# Fitting a nanobody to a basic patch on a lipoprotein

How does a binder grip a surface that water already suits well? This site, on a periplasmic or secreted lipoprotein, mixes arginines, histidines and a lysine with small polar side chains and a little exposed hydrocarbon. Covering a charged or polar group strips away its water, a cost that must be repaid by a well-placed partner, while nonpolar surface calls for a close fit in shape.

The target sequence: MTKVPTLPYTKIVRALQRDGWTIVRQTGSHIRLQKHIGTEVLKLIVPAHRPVKRSTLAHILEQARLSPDRFLELL

The starting binder, a nanobody of 122 residues: QVQLVESGGGVVQAGGSLRLSCAASGSGVRLEEMAWYRQAPGNVRRLVAAIDVGSGSTNYEDSVRGRFTISRDNAENTVSLQMNSLKPEDTAIYYCNVLFQDLRTGGYDESWGQGTQVTVSS

The predicted pose of the binder on its target:
């Protein structure tokens, strides 16, 4: 089972954008993203703290419906 | 998982003042940011003011800077918006917003209030 690394939030956001997520609003500490899948709109929040803990990243990937293997391909 | 109770909206004449209040409740969360948004008829919902819970840093839309003040009461998890020198263009539905971390999962989410009408007449 592939574990996700500890990463800066900028790399996480870039990978999400490659997976079709768009940034809809950023405050200083948090980035809100959305992805449209047909009529469904998925929403996601990424903390803009460095580094992002592995447990937080794992949860982000779960909410994004991304496997760790696929996420690593997008880095 | 975070419930929001808004109060303080109403009708006021131009030049007047109103204070909006929003109490956040919920267990197992860490509040990260509290904010007020507004939506005028025919427009998208836009940020008015935000306060970072950890640092206390504030952010304001340009049109309200110097007239509106966002503040937070740590003991009650309450955010307030003091609105002075109100103008007709401030007429909108005002929404409380809270961004939080779920302490069980580590994930981040947000909650919205139901909105409170503010109407500024000339």
């Amino acid at each position: 089972m592939t574990k996700v690394p500890t990463l800066p939030y900028t790399k996480i956001v870039r990978a999400l954008q490659r997976d079709g997520w768009t940034i809809v609003r950023q405050t200083g500490s948090h980035i809100r993203l959305q992805k449209h899948i047909g009529t469904e709109v998925l929403k996601l929040i990424v903390p803009a703290h460095r580094p992002v803990k592995r447990s937080t990243l794992a949860h982000i990937l779960e909410q994004a419906r991304l496997s760790p293997d696929r996420f690593l391909e997008l880095l | 998982q975070v419930q929001l109770v808004e109060s303080g909206g109403g009708v006021v004449q131009a030049g007047g003042s109103l204070r909006l209040s929003c109490a956040a409740s919920g267990s197992g969360v860490r509040l990260e940011e509290m904010a007020w948004y507004r939506q005028a008829p025919g427009n998208v919902r836009r940020l008015v003011a935000a306060i970072d819970v950890g640092s206390g840093s504030t952010n304001y839309e340009d049109s309200v800077r110097g007239r509106f003040t966002i503040s937070r009461d740590n003991a009650e998890n309450t955010v307030s918006l003091q609105m002075n020198s109100l103008k007709p263009e401030d007429t909108a539905i005002y929404y409380c917003n809270v961004l939080f971390q779920d302490l069980r999962t580590g994930g981040y989410d947000e909650s919205w209030g139901q909105g409170t009408q503010v109407t500024v007449s000339s």

Numbering runs sequentially along each chain and follows no antibody scheme. Every structure and every effect on binding described here is a computer prediction, not a measurement.

In the starting model, the binder's CDR1 places E32 against target H30, while E33 forms a salt bridge with target R25 and a hydrogen bond with T27. Framework Y37 also meets target R25, and D52 in CDR2 hydrogen-bonds to target S29. CDR3 supplies the rest, with N97 and E110 engaging target R32, and L99, T105 and Y108 resting on the surface formed by target H30, I45, P47, T56 and H59.

Each round makes substitutions in the binder and compares the result with the incumbent, the best design so far.

## Round 1: Y108Q

Y108Q, in CDR3, is predicted to be harmful. The incumbent's tyrosine lies against target H30, I45, P47 and T56, whereas the glutamine variant cannot be placed with confidence. A flexible amide is probably a poor replacement for a broad ring that covers nonpolar surface. The starting design stays.

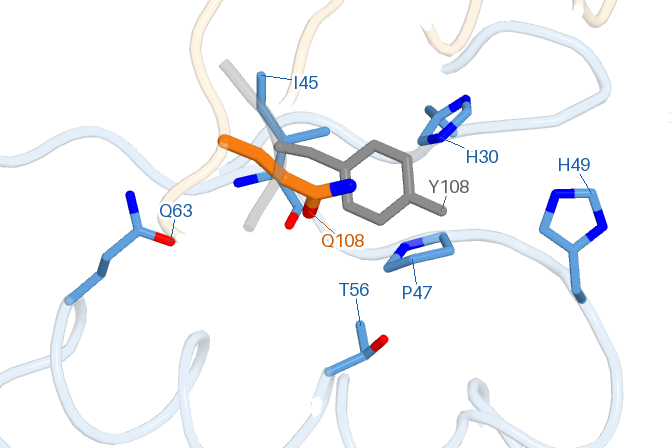
Y108Q beside target H30, I45, P47, H49, T56 and Q63, with the old side chain gray, the new one orange and the target's residues blue. These views use one predicted model apiece and draw its polar contacts as dashes; a bond that most other predictions lack is treated as absent in the text.

## Round 2: L99F, G106A, G107A

The CDR3 substitutions L99F, G106A and G107A together come out behind in the prediction and are dropped. Binder L99 sits against target H30 and I45, while the glycines only graze target T56 and H59. The variant has no dependable pose. Phenylalanine may be too bulky, or the alanines may restrict the loop's shape, but their effects cannot be separated.

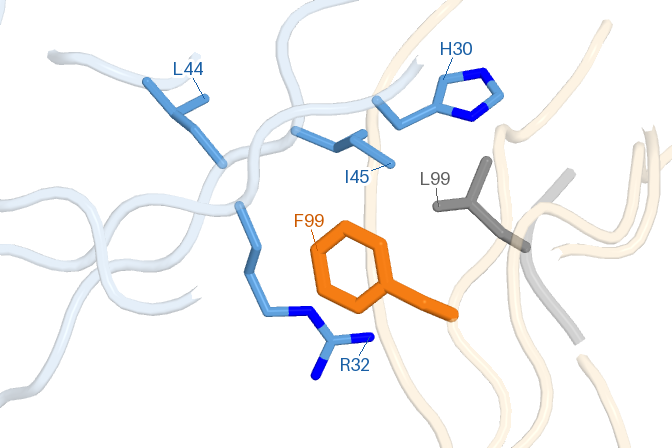
L99F with target H30, R32, L44 and I45.

## Round 3: D52E, L99V

D52E in CDR2, combined with L99V, is predicted to boost binding. Glutamate keeps the hydrogen bond to target S29 and also reaches that residue's backbone. Valine preserves the contact with target H30 and I45, and binder E110 now leans on I45 too. Longer reach at 52 or a more compact side chain at 99 could account for the gain. Both enter the new incumbent.

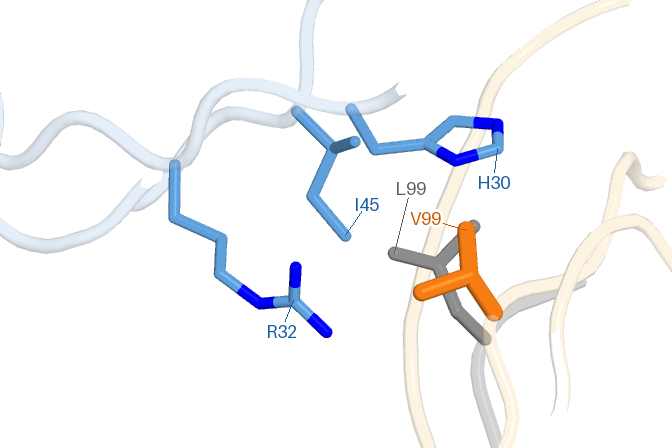
L99V with target H30, R32 and I45.

## Round 4: Y108E

Y108E is predicted to diminish binding and is set aside. The tyrosine's contacts with target H30, I45, P47 and T56 give way to an uncertain pose. Although the site is basic overall, this part is largely uncharged, so a carboxylate would probably shed water for little return while leaving the ring's footprint uncovered.

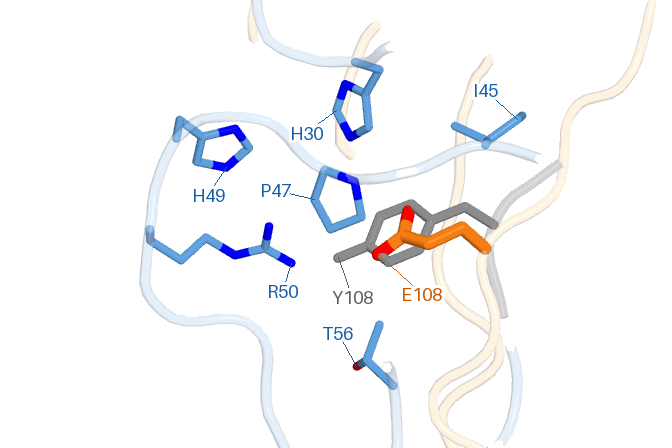
Y108E amid target H30, I45, P47, H49, R50 and T56.

## Round 5: E110D

With E110D, in CDR3, the design comes out behind in the prediction. Binder E110 forms salt bridges with target R25 and R32 and touches I45, but the aspartate variant yields no reliable arrangement. The charge is unchanged, so the likely issue is reach: in this setting, a shorter side chain may not span both arginines. The incumbent keeps its glutamate.

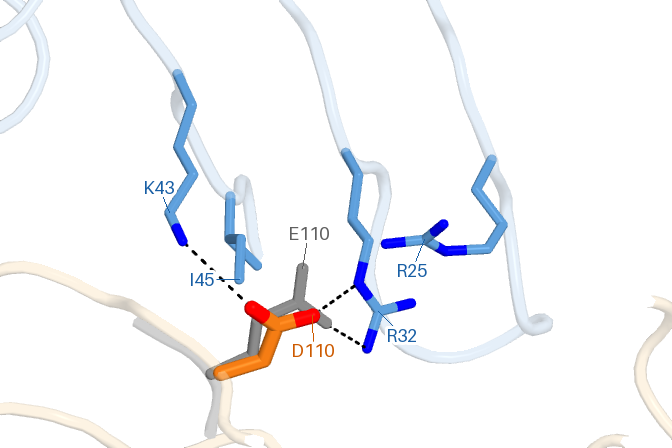
E110D near target R25, R32, K43 and I45.

## Round 6: E32S

E32S, in CDR1, is predicted to be harmless, with no clear benefit. The glutamate rests against target H30, and serine hydrogen-bonds to the same histidine. Trading one modest interaction for another appears to be neutral, which suggests that this position does not need its charge. The incumbent is unchanged.

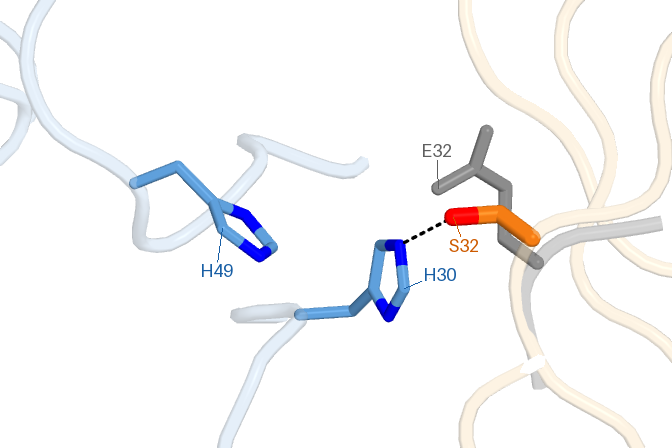
E32S with target H30 and H49.

## Round 7: N97R

N97R, in CDR3, is predicted to be very harmful and is discarded. Asparagine hydrogen-bonds to target R32, and with arginine in its place the complex no longer settles into a credible pose. The substitution probably removes an acceptor and pushes a long, positive side chain toward another positive charge.

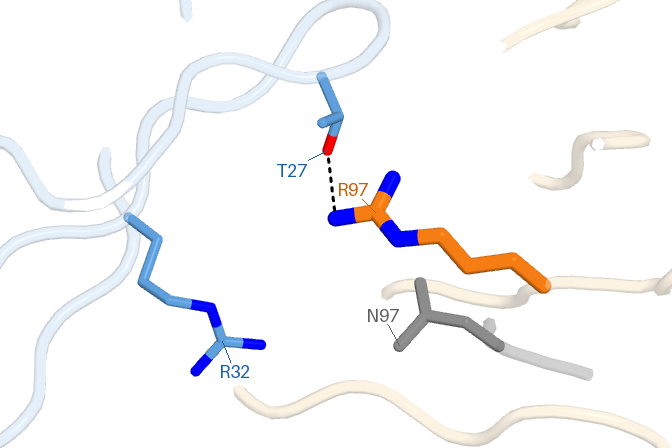
N97R with target T27 and R32.

## Round 8: V99N, Y108L

V99N with Y108L comes out far behind in the prediction, so neither is kept. Binder V99 and Y108 share target H30 and I45, with the tyrosine extending over P47 and T56. The variant's placement is unresolved. Asparagine makes position 99 polar and leucine removes the flat ring at 108, so either or both could weaken this cluster.

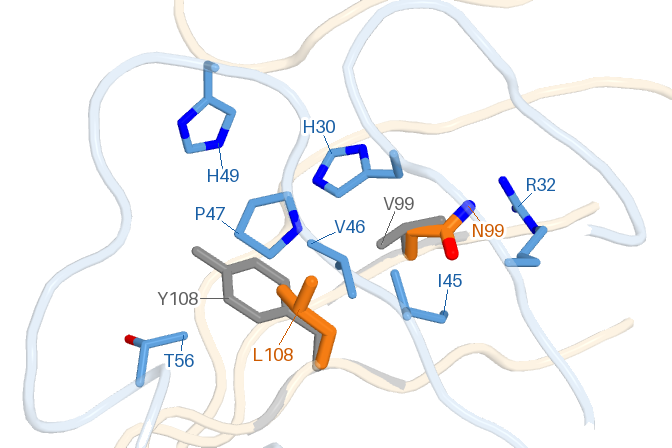
Y108L and V99N, laid onto the earlier design's pose, with target H30, R32, I45, V46, P47, H49 and T56.

## Round 9: E52D, V99R, G106T

Together, E52D, V99R and G106T are predicted to diminish binding sharply. In the incumbent, E52 hydrogen-bonds to target S29, V99 meets H30 and I45, and G106 skims T56. No trustworthy pose emerges for the variant. Arginine is a natural suspect, since it brings bulk and positive charge to a nonpolar contact near target R32, but it is not tested alone. The incumbent stands.

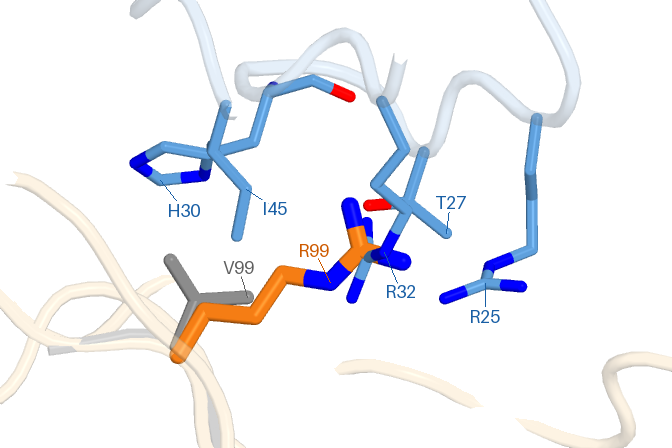
V99R, laid onto the earlier design's pose, with target R25, T27, H30, R32 and I45.

## Round 10: N97L, Y108R

The pair N97L and Y108R is predicted to be very harmful and goes no further. Leucine cannot make the asparagine's hydrogen bond to target R32, and arginine puts a charge where the tyrosine covers H30, I45, P47 and T56. With no convincing pose to inspect, both remain plausible causes.

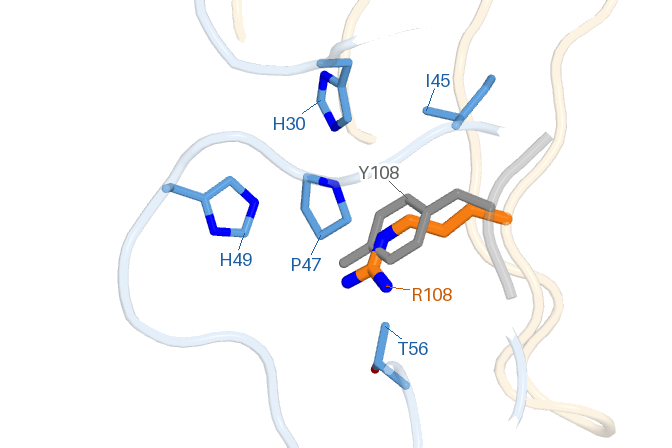
Y108R, laid onto the earlier design's pose, with target H30, I45, P47, H49 and T56.

## Round 11: E52D, D109Y

E52D with D109Y, in CDR3, leaves predicted binding about the same. Aspartate at 52 retains a hydrogen bond to target S29 but gives up the extra one to its backbone. Position 109 goes from brushing target I45 to hydrogen-bonding with H59. A loss and a gain may cancel, or both may be minor. Either way, aspartate can be tolerated at 52, which points to the other substitutions in round 9. The incumbent remains.

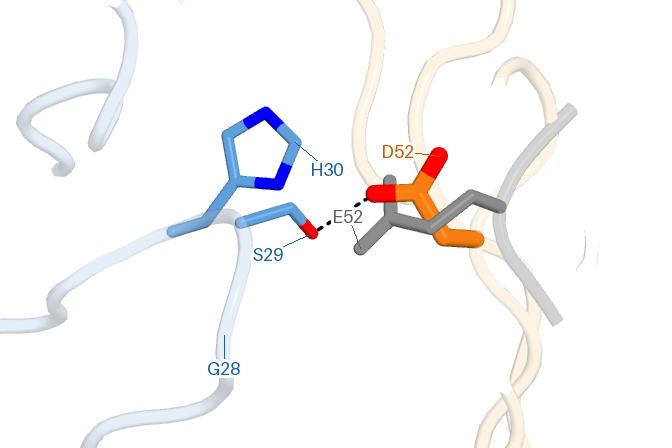
E52D beside target G28, S29 and H30.

## Round 12: Y108T, E110D

Combining Y108T and E110D puts the design far behind in the prediction, and both are left out. The incumbent's ring contact around target H30 and P47 and its salt bridges to R25 and R32 are replaced by a doubtful pose. The setback exceeds that of E110D alone, suggesting that threonine is too small to do the tyrosine's work.

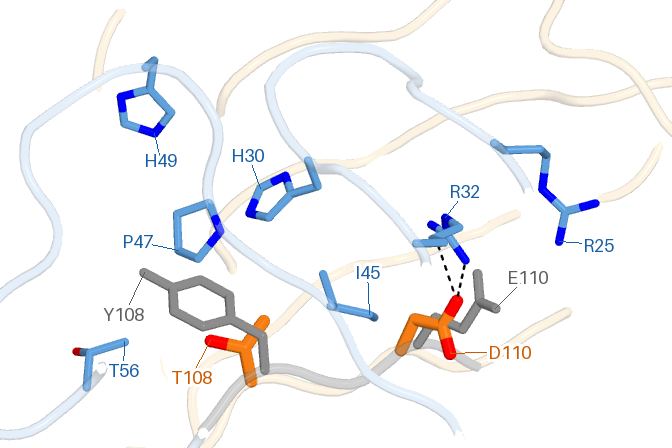
Y108T and E110D with target R25, H30, R32, I45, P47, H49 and T56.

## Round 13: N97D, E110V

N97D plus E110V is predicted to diminish binding greatly. Both original side chains engage target R32, and E110 also reaches R25 and I45. The variant cannot be positioned reliably and is not retained. Valine forms no salt bridge, and an acid at 97 evidently does not make up for that, though it may also cause trouble of its own.

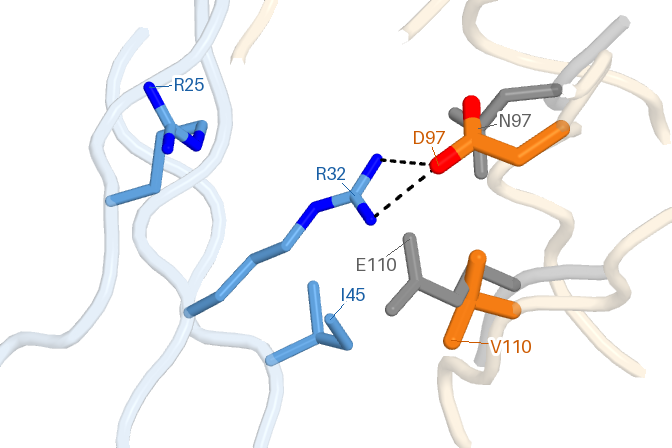
E110V and N97D with target R25, R32 and I45.

## Round 14: Q101E

Q101E, in CDR3, is predicted to be very helpful and gives a new incumbent. Glutamine scarcely reaches target T56, whereas the similarly sized glutamate forms a salt bridge with target K53. Elsewhere, binder E33 gains a hydrogen bond to target H30 and loses a salt bridge it had been making with R32. Binder R30 also comes close to target K53, an unfavorable meeting of like charges. Pairing the lysine with an acid probably outweighs these costs.

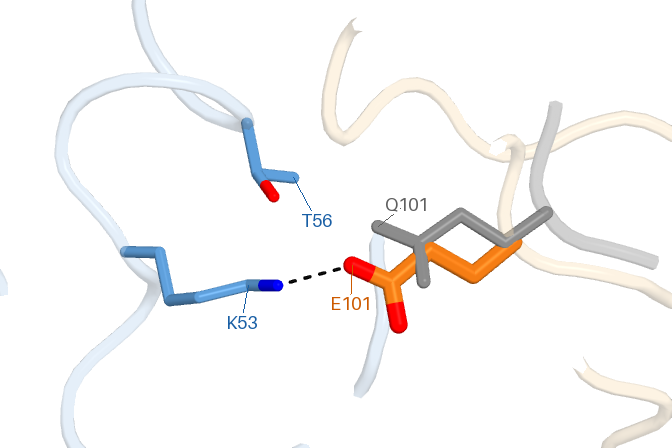
Q101E with target K53 and T56.

## Round 15: E33S

E33S, in CDR1, comes out behind in the prediction. Glutamate hydrogen-bonds to target T27 and H30 and lies against T27, while serine keeps only a glancing contact with H30. Unlike its neighbor at 32, this position seems to need the reach or the charge of glutamate, and the incumbent retains it.

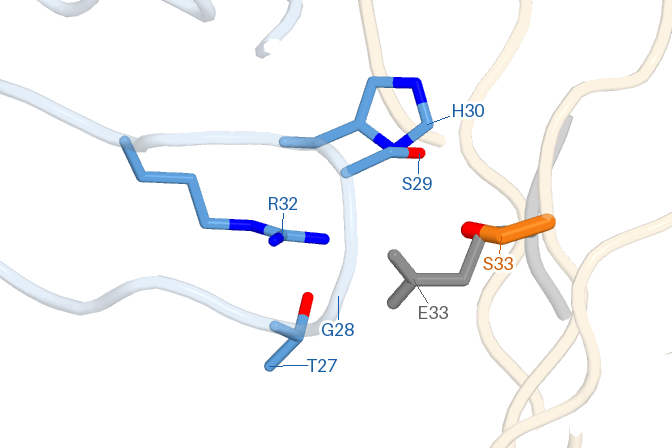
E33S beside target T27, G28, S29, H30 and R32.

## Round 16: G106N, Y108W, E110D

G106N, Y108W and E110D together are predicted to boost binding, and all are carried forward. Asparagine keeps the glycine's backbone hydrogen bond to target T56, adds one to S55 and nestles against K53 and T56. Tryptophan still covers target H30, I45 and P47, and meets H49 instead of T56. Aspartate holds target R32 and I45 but lets go of R25.

Binder E33 now bridges to target R25 and rests on H30, giving up its bond to T27, and framework L47 also meets R25. Binder E32 leaves target H30, and binder R30 no longer crowds target K53. The new partners for R25 may explain why E110D, predicted to be harmful alone, is accommodated here. No single substitution can claim the gain.

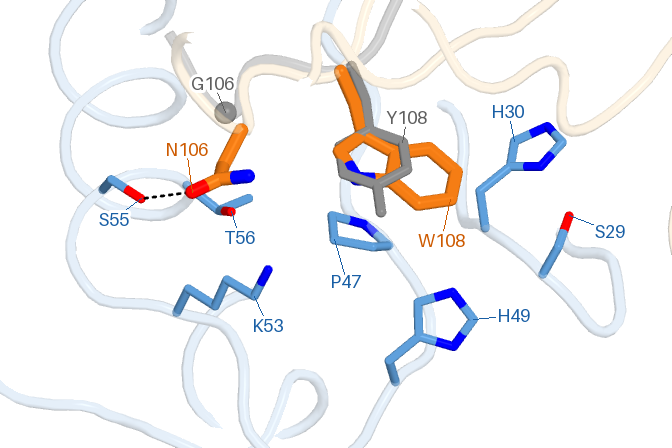
Y108W and G106N with target S29, H30, P47, H49, K53, S55 and T56.

## The resulting design

The best design overall is that of round 16, carrying D52E, L99V, Q101E, G106N, Y108W and E110D.

Its sequence: QVQLVESGGGVVQAGGSLRLSCAASGSGVRLEEMAWYRQAPGNVRRLVAAIEVGSGSTNYEDSVRGRFTISRDNAENTVSLQMNSLKPEDTAIYYCNVVFEDLRTNGWDDSWGQGTQVTVSS

It comes out far ahead of the start in the prediction, with a moderately confident interface. In this model, binder E52 hydrogen-bonds to target T27 and the backbone of G28. The bridge from binder E101 to target K53 is not among the main contacts, so its persistence is uncertain.

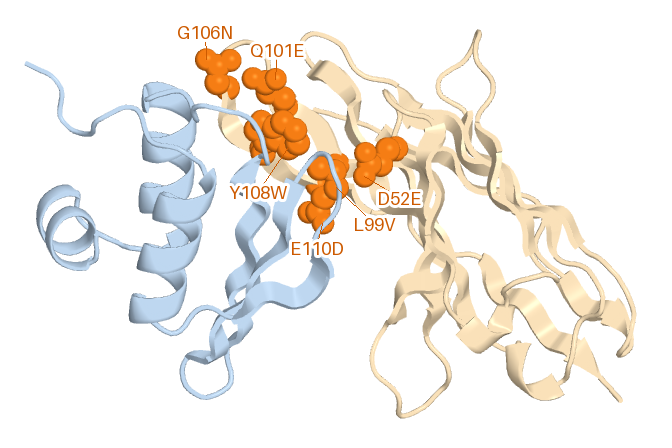
The whole final complex, with the target pale blue, the binder pale orange and the side chains that differ from the start as orange spheres.

## What this target wants

The predictions favor a nonpolar center over target H30, I45 and P47, supplied by an aromatic ring at binder position 108 and a compact aliphatic side chain at 99. Around it they favor acids facing the target's basic residues: glutamate at 33, an acid at 110 for R32, and glutamate at 101, the clearest single gain. Aspartate at 110 appears in an improved design only where binder E33 takes over target R25.

Asparagine at 97 is the favored hydrogen-bond partner for target R32. Asparagine at 106 suits the S55 and T56 edge, although it is never tested alone. Positions 32 and 52 appear more forgiving.

The predictions argue against losing the ring at 108, shrinking 33 to serine or putting arginine at 97. On the weaker evidence of combined substitutions, they also disfavor bulky or polar residues at 99 and removing the charge at 110.